# Designing a nanobody against ribosomal protein L7/L12

The target is 50S ribosomal protein L7/L12 from *Candidatus* Karelsulcia muelleri.

Target sequence: MKIKKIAKELVSLTVLQINELSKILHEKYGIDDISLTTNTQNPQTSAHQKTKEKVQTKFDLILKTPGQSKLAVIKLIRSLTGHGLKDSKELVDKVPSIIKSNLNKAEAELLIKEFYKIGALAELK

Starting nanobody, numbered sequentially along the chain: EVQLVESGGGLVQAGESLRLSCAASGSVDDILLMGWYRQPPGKQREGVAAITSGDYIWYAESVKGRFAISKANAKNTVYLQMNSLRPEDTAVYYCKVIAGGGEYWGQGTQVTVSS

Predicted starting complex, target first:
Amino acid sequence: MKIKKIAKELVSLTVLQINELSKILHEKYGIDDISLTTNTQNPQTSAHQKTKEKVQTKFDLILKTPGQSKLAVIKLIRSLTGHGLKDSKELVDKVPSIIKSNLNKAEAELLIKEFYKIGALAELK
Amino acid sequence: EVQLVESGGGLVQAGESLRLSCAASGSVDDILLMGWYRQPPGKQREGVAAITSGDYIWYAESVKGRFAISKANAKNTVYLQMNSLRPEDTAVYYCKVIAGGGEYWGQGTQVTVSS
Repeated sequence: MKIKKIAKELVSLTVLQINELSKILHEKYGIDDISLTTNTQNPQTSAHQKTKEKVQTKFDLILKTPGQSKLAVIKLIRSLTGHGLKDSKELVDKVPSIIKSNLNKAEAELLIKEFYKIGALAELK
Repeated sequence: EVQLVESGGGLVQAGESLRLSCAASGSVDDILLMGWYRQPPGKQREGVAAITSGDYIWYAESVKGRFAISKANAKNTVYLQMNSLRPEDTAVYYCKVIAGGGEYWGQGTQVTVSS
């Protein structure tokens, strides 16, 4: 029963959530197997040899100000996060707030443009 | 949950074209972003192209001018037209969708370009 429950939970995770789980396993339990586990995306493989500095490949999207159209911002946050109306409104009211984490740079930049279109200011971090 | 079905991969010769499709089904409300990623043999997965619900488009520099992303909202489908294919475009191509608070990935479709 316990193993089947865990398997069910794992299959329901998004790629973003699996990446977070990987980080937690690495940080808390010292599990350093960075190989992909099941067709999930692993941004970290091999190739980059001698360079000591690591280029950041995952970003958080931070809402800095919702602007004048809070309802439009709330709708966009709901599409992005899946949060209910109340939770999305709270993110808009408690700026600066993290809307979504673990985005690649291209995706984050496109989403910043979507927020800007409706009058909001977001940035990646 | 959203399920993604990719199609259109295959083996082609350099200079030829392929069109990839990715159809989203299930709980497909509020699709915000659809895109394509690829993983070349022995390399890490890299972004190829993305399009938002507001029609903002991004392309990787290596494909700009050769690939075109488009979508059919009525079908919840994203397309990647790949023209002037080169051997270095050989990879498994993955569809990605951000919708309703989730990120969803397809199973991948192989594209092989021979010289």

All structures and effects on binding described here are computer predictions, not measurements.

## 1. Positions 32, 54 and 56

Problem: What happens when the binder takes three replacements, L to I at position 32, G to S at 54 and Y to F at 56?

Solution: The variant is predicted to bind better and becomes the baseline. In CDR1, I32 still rests against target L76 and L80, but trades L111 for E114. In CDR2, S54 keeps the backbone hydrogen bond to target E114 and adds hydrogen bonds to E114 and K117, while F56 retains the tyrosine's packing against K113, E114 and K117. The serine's new bonds plausibly help, but no replacement is tested alone.

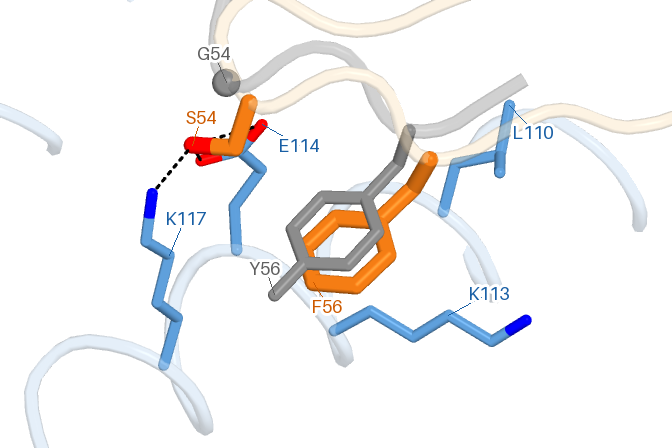
Y to F at position 56 and G to S at 54, with old side chains gray, new ones orange, and target L110, K113, E114 and K117 blue. Each close-up shows one of several predicted models, with close polar atoms joined by dashes; the description keeps to bonds found in a majority of the models.

## 2. Position 50

Problem: How does A to L at position 50, in CDR2, affect binding?

Solution: It is predicted to be beneficial, and L50 joins the baseline. Alanine only grazes target L110, whereas leucine packs against A106, E107 and L110. Filling space along this helix apparently outweighs the packing lost at binder D30, L33 and E103.

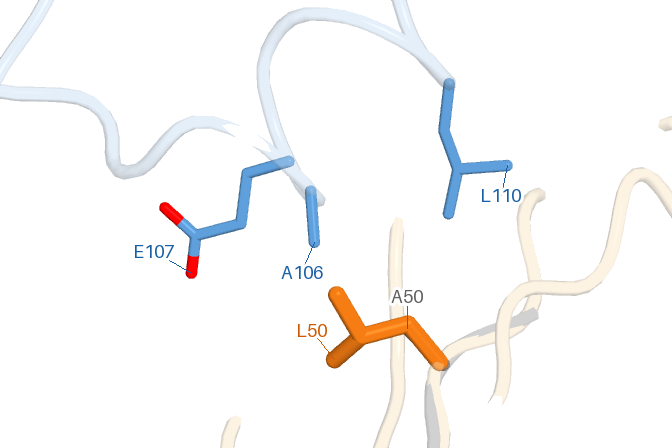
A to L at position 50, with target A106, E107 and L110.

## 3. Position 98

Problem: What follows from I to M at position 98, in CDR3?

Solution: This is predicted to improve binding and is carried forward. Isoleucine hardly reaches target K100 and E107, but methionine lies against both. Its longer, flexible side chain probably suits the nonpolar stems of these charged residues.

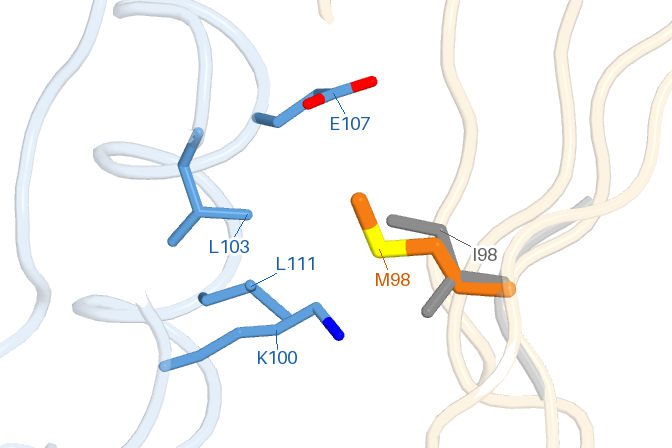
I to M at position 98, with target K100, L103, E107 and L111.

## 4. Positions 50, 100 and 103

Problem: How does the binder fare with L to K at position 50, G to D at 100 and E to K at 103?

Solution: It is predicted to bind far worse, so the baseline stays. K50 touches the same residues as leucine but brings a charge beside target A106 and L110. D100 preserves the backbone hydrogen bond to target S79. Reversing the charge at binder 103 removes a salt bridge to target K100, which also loses contact with binder M98. Any of the three could contribute.

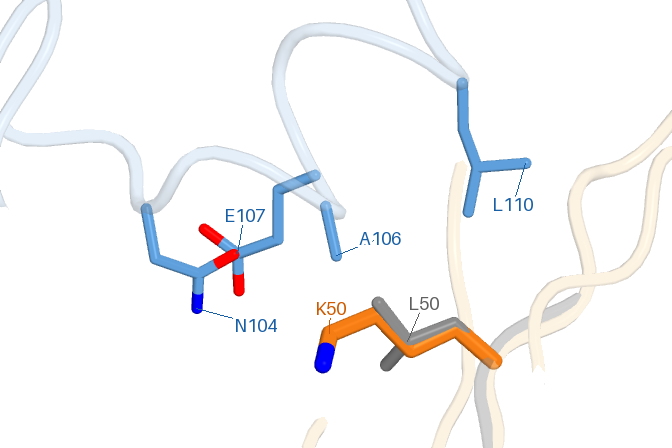
L to K at position 50, with target N104, A106, E107 and L110.

## 5. Positions 30, 33 and 53

Problem: What is the effect of D to Q at position 30, L to V at 33 and S to I at 53?

Solution: The combination is predicted to be neutral and is not kept. In CDR1, Q30 settles against target S79, which aspartate only brushes, while V33 gives up leucine's packing on target E107. In CDR2, both serine and isoleucine at 53 scarcely touch target E114. These changes may offset one another, or each may matter little.

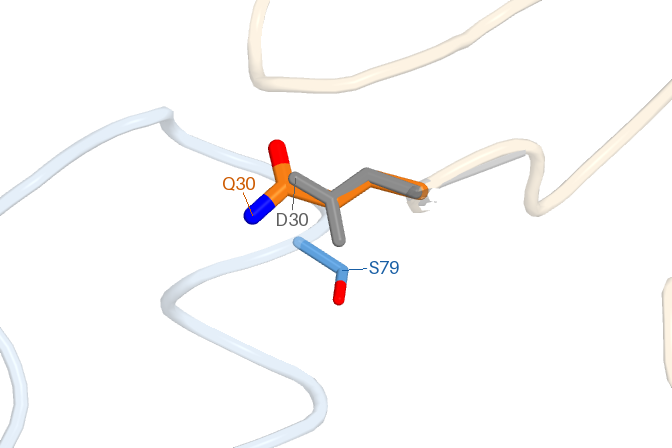
D to Q at position 30, with target S79.

## 6. Position 30

Problem: What does D to Q at position 30 do alone?

Solution: It is predicted to leave binding about the same, and D30 stays. Glutamine again makes fuller contact with target S79, so an added contact need not bring a gain.

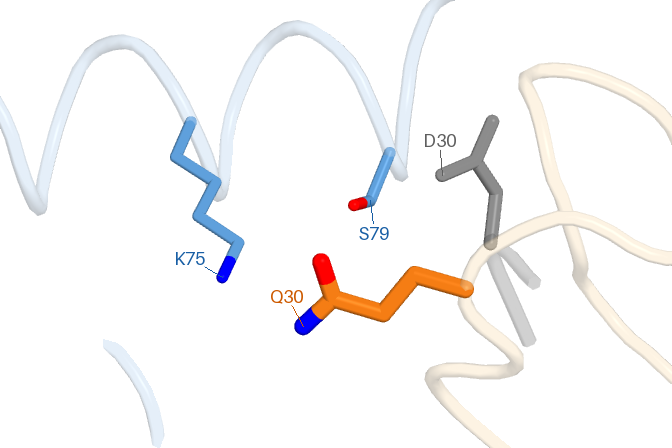
D to Q at position 30, with target K75 and S79.

## 7. Position 33

Problem: And L to V at position 33 by itself?

Solution: This too is predicted to be neutral, and the baseline keeps L33. The shorter valine leaves target E107 and only skims L111, and binder E103 loses its salt bridge to target K100. Neither lost contact appears essential.

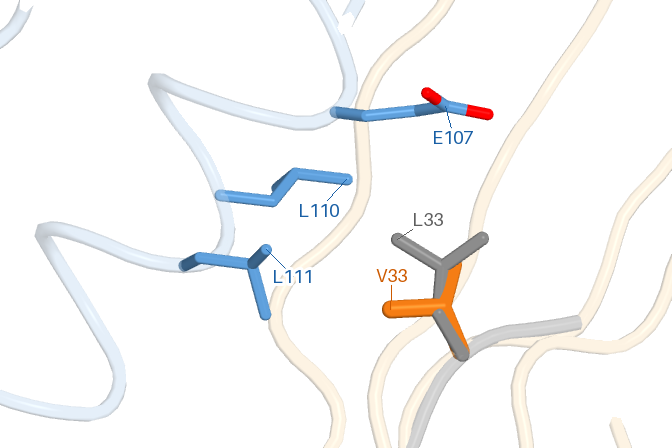
L to V at position 33, with target E107, L110 and L111.

## 8. Position 28

Problem: How does the binder respond to V to T at position 28, in CDR1?

Solution: Predicted binding is essentially unchanged, so V28 remains. Neither of these similarly shaped residues makes lasting contact with the target. Binder M98 slips off target K100 at no evident cost.

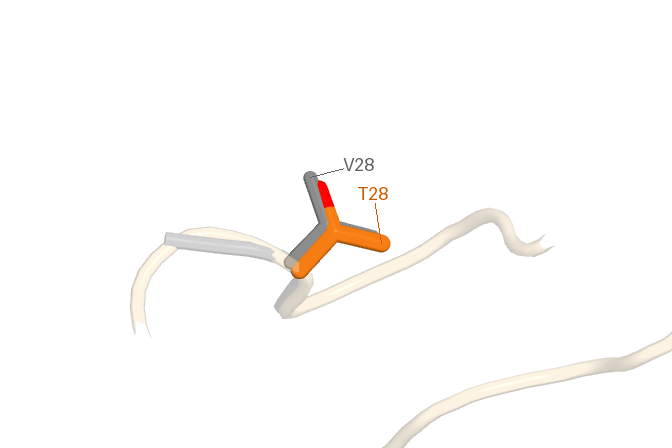
V to T at position 28, with no target residue near enough to draw.

## 9. Positions 52, 100 and 101

Problem: What comes of T to V at position 52, G to K at 100 and G to N at 101?

Solution: The variant is predicted to be strongly deleterious and is dropped. In CDR2, V52 still packs against target L110 and E114 but lacks the hydroxyl that bonds to E114. In CDR3, the new lysine keeps the backbone bond to target S79 and packs against S79 and G82, but places its positive charge near target R78. N101 loses glycine's backbone bond to S79. Lost bonds and repulsion are plausible causes, though their shares are unknown.

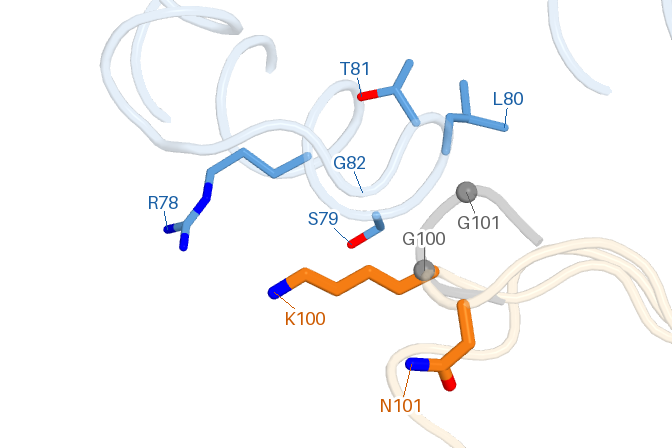
G to K at position 100 and G to N at 101, with target R78, S79, L80, T81 and G82.

## 10. Positions 54, 100 and 101

Problem: What about S to V at position 54, G to M at 100 and G to A at 101?

Solution: These replacements are predicted to impair binding greatly, and the baseline holds. V54 packs against target E114 but loses serine's hydrogen bonds to E114 and K117. M100 touches target G82, A101 has no stable partner, and both backbone bonds to target S79 disappear. The loop may need glycine's flexibility to reach S79, although the change at 54 clouds that inference.

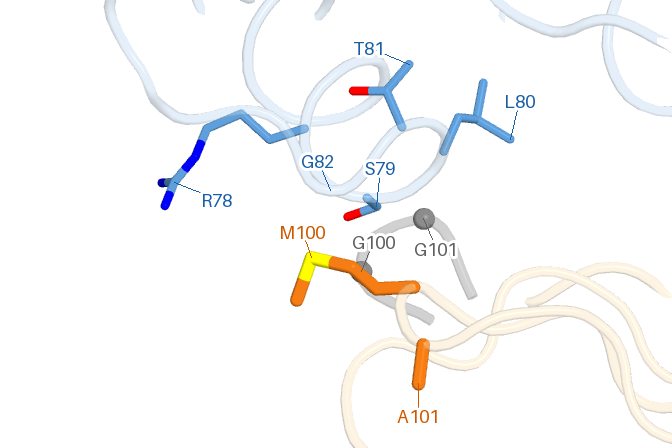
G to M at position 100 and G to A at 101, with target R78, S79, L80, T81 and G82.

## 11. Positions 32, 54 and 56

Problem: What results from I to L at position 32, S to L at 54 and F to I at 56?

Solution: This variant is predicted to bind worse and is set aside. L32 keeps target L80 but exchanges L76 and E114 for S79 and L111. L54 packs against target E114 and K117 and bonds to them through its backbone only. I56 adds target L110 to the phenylalanine's contacts. Losing the hydroxyl or the aromatic ring may matter, as may contacts lost at binder L33, M98 and E103.

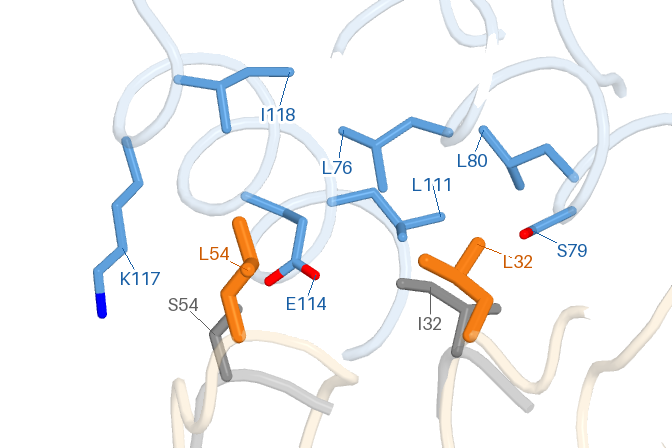
I to L at position 32 and S to L at 54, with target L76, S79, L80, L111, E114 and K117.

## 12. Position 33

Problem: How does L to Y at position 33 compare with the baseline?

Solution: It is predicted to be deleterious, so L33 stays. Tyrosine keeps the packing on target E107, adds a hydrogen bond to it and reaches L111. However, binder M98 loses target E107, and binder E103 loses its salt bridge. That bridge also vanishes with the neutral valine, so crowding of M98 by the ring is the likelier explanation.

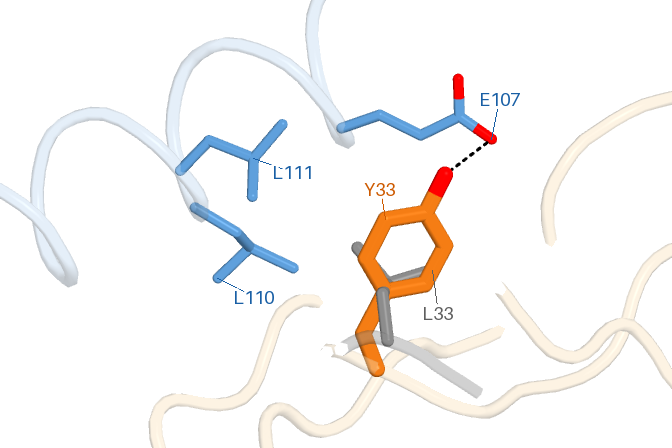
L to Y at position 33, with target E107, L110 and L111.

## 13. Position 50

Problem: What does L to A at position 50 do?

Solution: The reversal is predicted to impair binding, and L50 is retained. Packing against target A106, E107 and L110 shrinks to a glancing touch on L110. Binder L33 regains contact with L110 but apparently cannot compensate, which supports the value of leucine's bulk at 50.

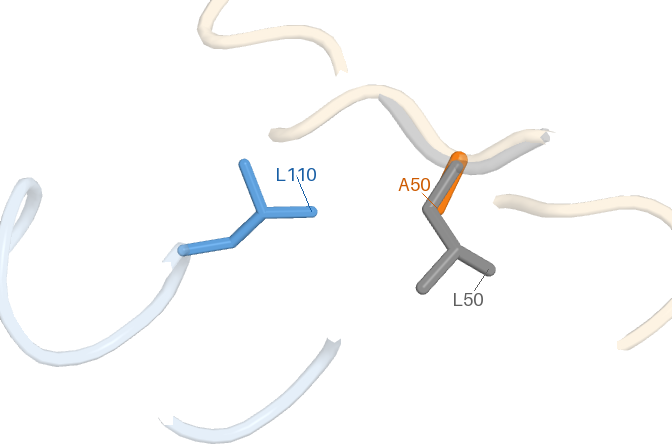
L to A at position 50, with target L110.

## 14. Position 53

Problem: What happens with S to I at position 53 alone?

Solution: The replacement is predicted to be neutral and is not adopted. Both residues sit at the fringe of target E114, probably too peripheral for the extra bulk to count.

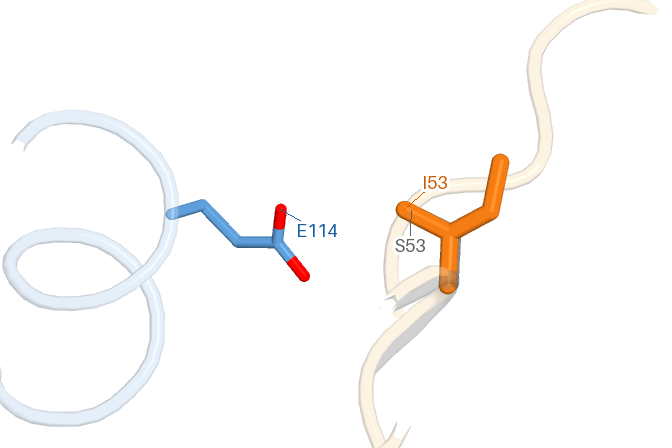
S to I at position 53, with target E114.

## 15. Position 103

Problem: What is the outcome of E to D at position 103, in CDR3?

Solution: The variant is predicted to bind about as well, and E103 stays. Aspartate preserves the salt bridge to target K100. It loses packing against that lysine but also avoids the like charge of target E107, and these effects may cancel.

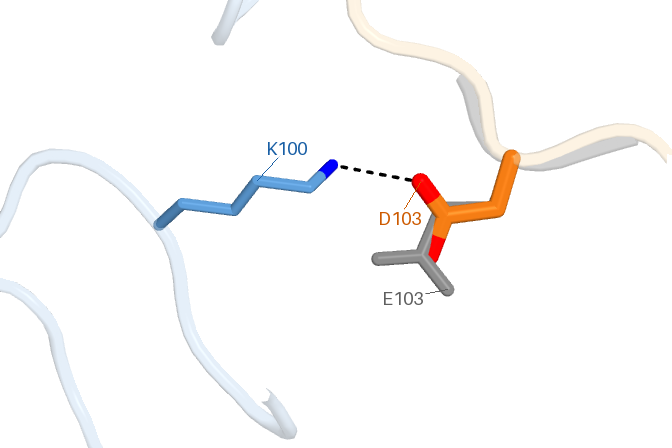
E to D at position 103, with target K100.

## 16. Position 57

Problem: How does I to V at position 57, in CDR2, turn out?

Solution: It is predicted to be neutral, leaving the baseline intact. Either side chain makes only marginal contact with target L110, so removing one carbon presumably changes little.

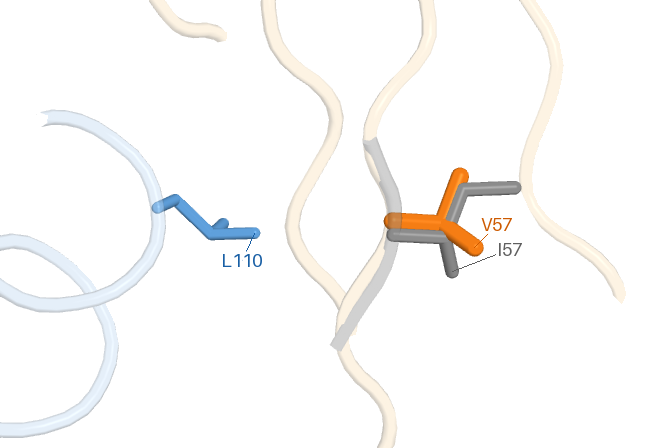
I to V at position 57, with target L110.

## What the predictions favor

The best design is variant 3, carrying I32, L50, S54, F56 and M98. It is predicted to bind far better than the starting nanobody, though confidence in its modelled interface is only moderate.

Final sequence: EVQLVESGGGLVQAGESLRLSCAASGSVDDIILMGWYRQPPGKQREGVALITSSDFIWYAESVKGRFAISKANAKNTVYLQMNSLRPEDTAVYYCKVMAGGGEYWGQGTQVTVSS

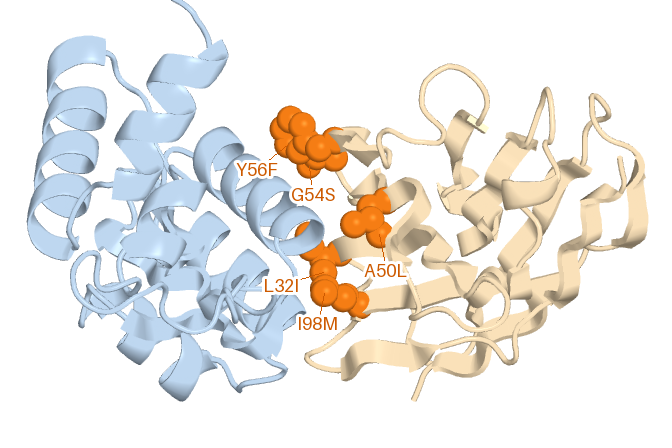
The final complex, with the target pale blue, the binder pale orange and side chains that differ from the start as orange spheres.

The predictions favor nonpolar packing along the target helix from A106 to K117. The clearest evidence is for binder L50, against target A106, E107 and L110, and binder M98, against target K100 and E107. Binder F56 and W58 extend this aromatic and aliphatic surface, while I32 covers target L76 and L80.

Polar contacts accompany the packing, though their individual worth is less certain. Small hydroxyl side chains at binder 52 and 54 bond to target E114, with S54 also reaching K117. Binder Y37 and K96, never varied, engage target E107, and either acidic residue at binder 103 pairs with target K100. Glycines at binder 100 and 101 bond to the backbone of target S79.

The predictions argue against alanine at binder 50 and tyrosine at 33. Replacing the CDR3 glycines, putting lysine at 50 or 103, and removing the hydroxyls at 52 or 54 also look risky, although these are tested only in combinations. The replacements tried at 28, 30, 53 and 57 offer no predicted gain.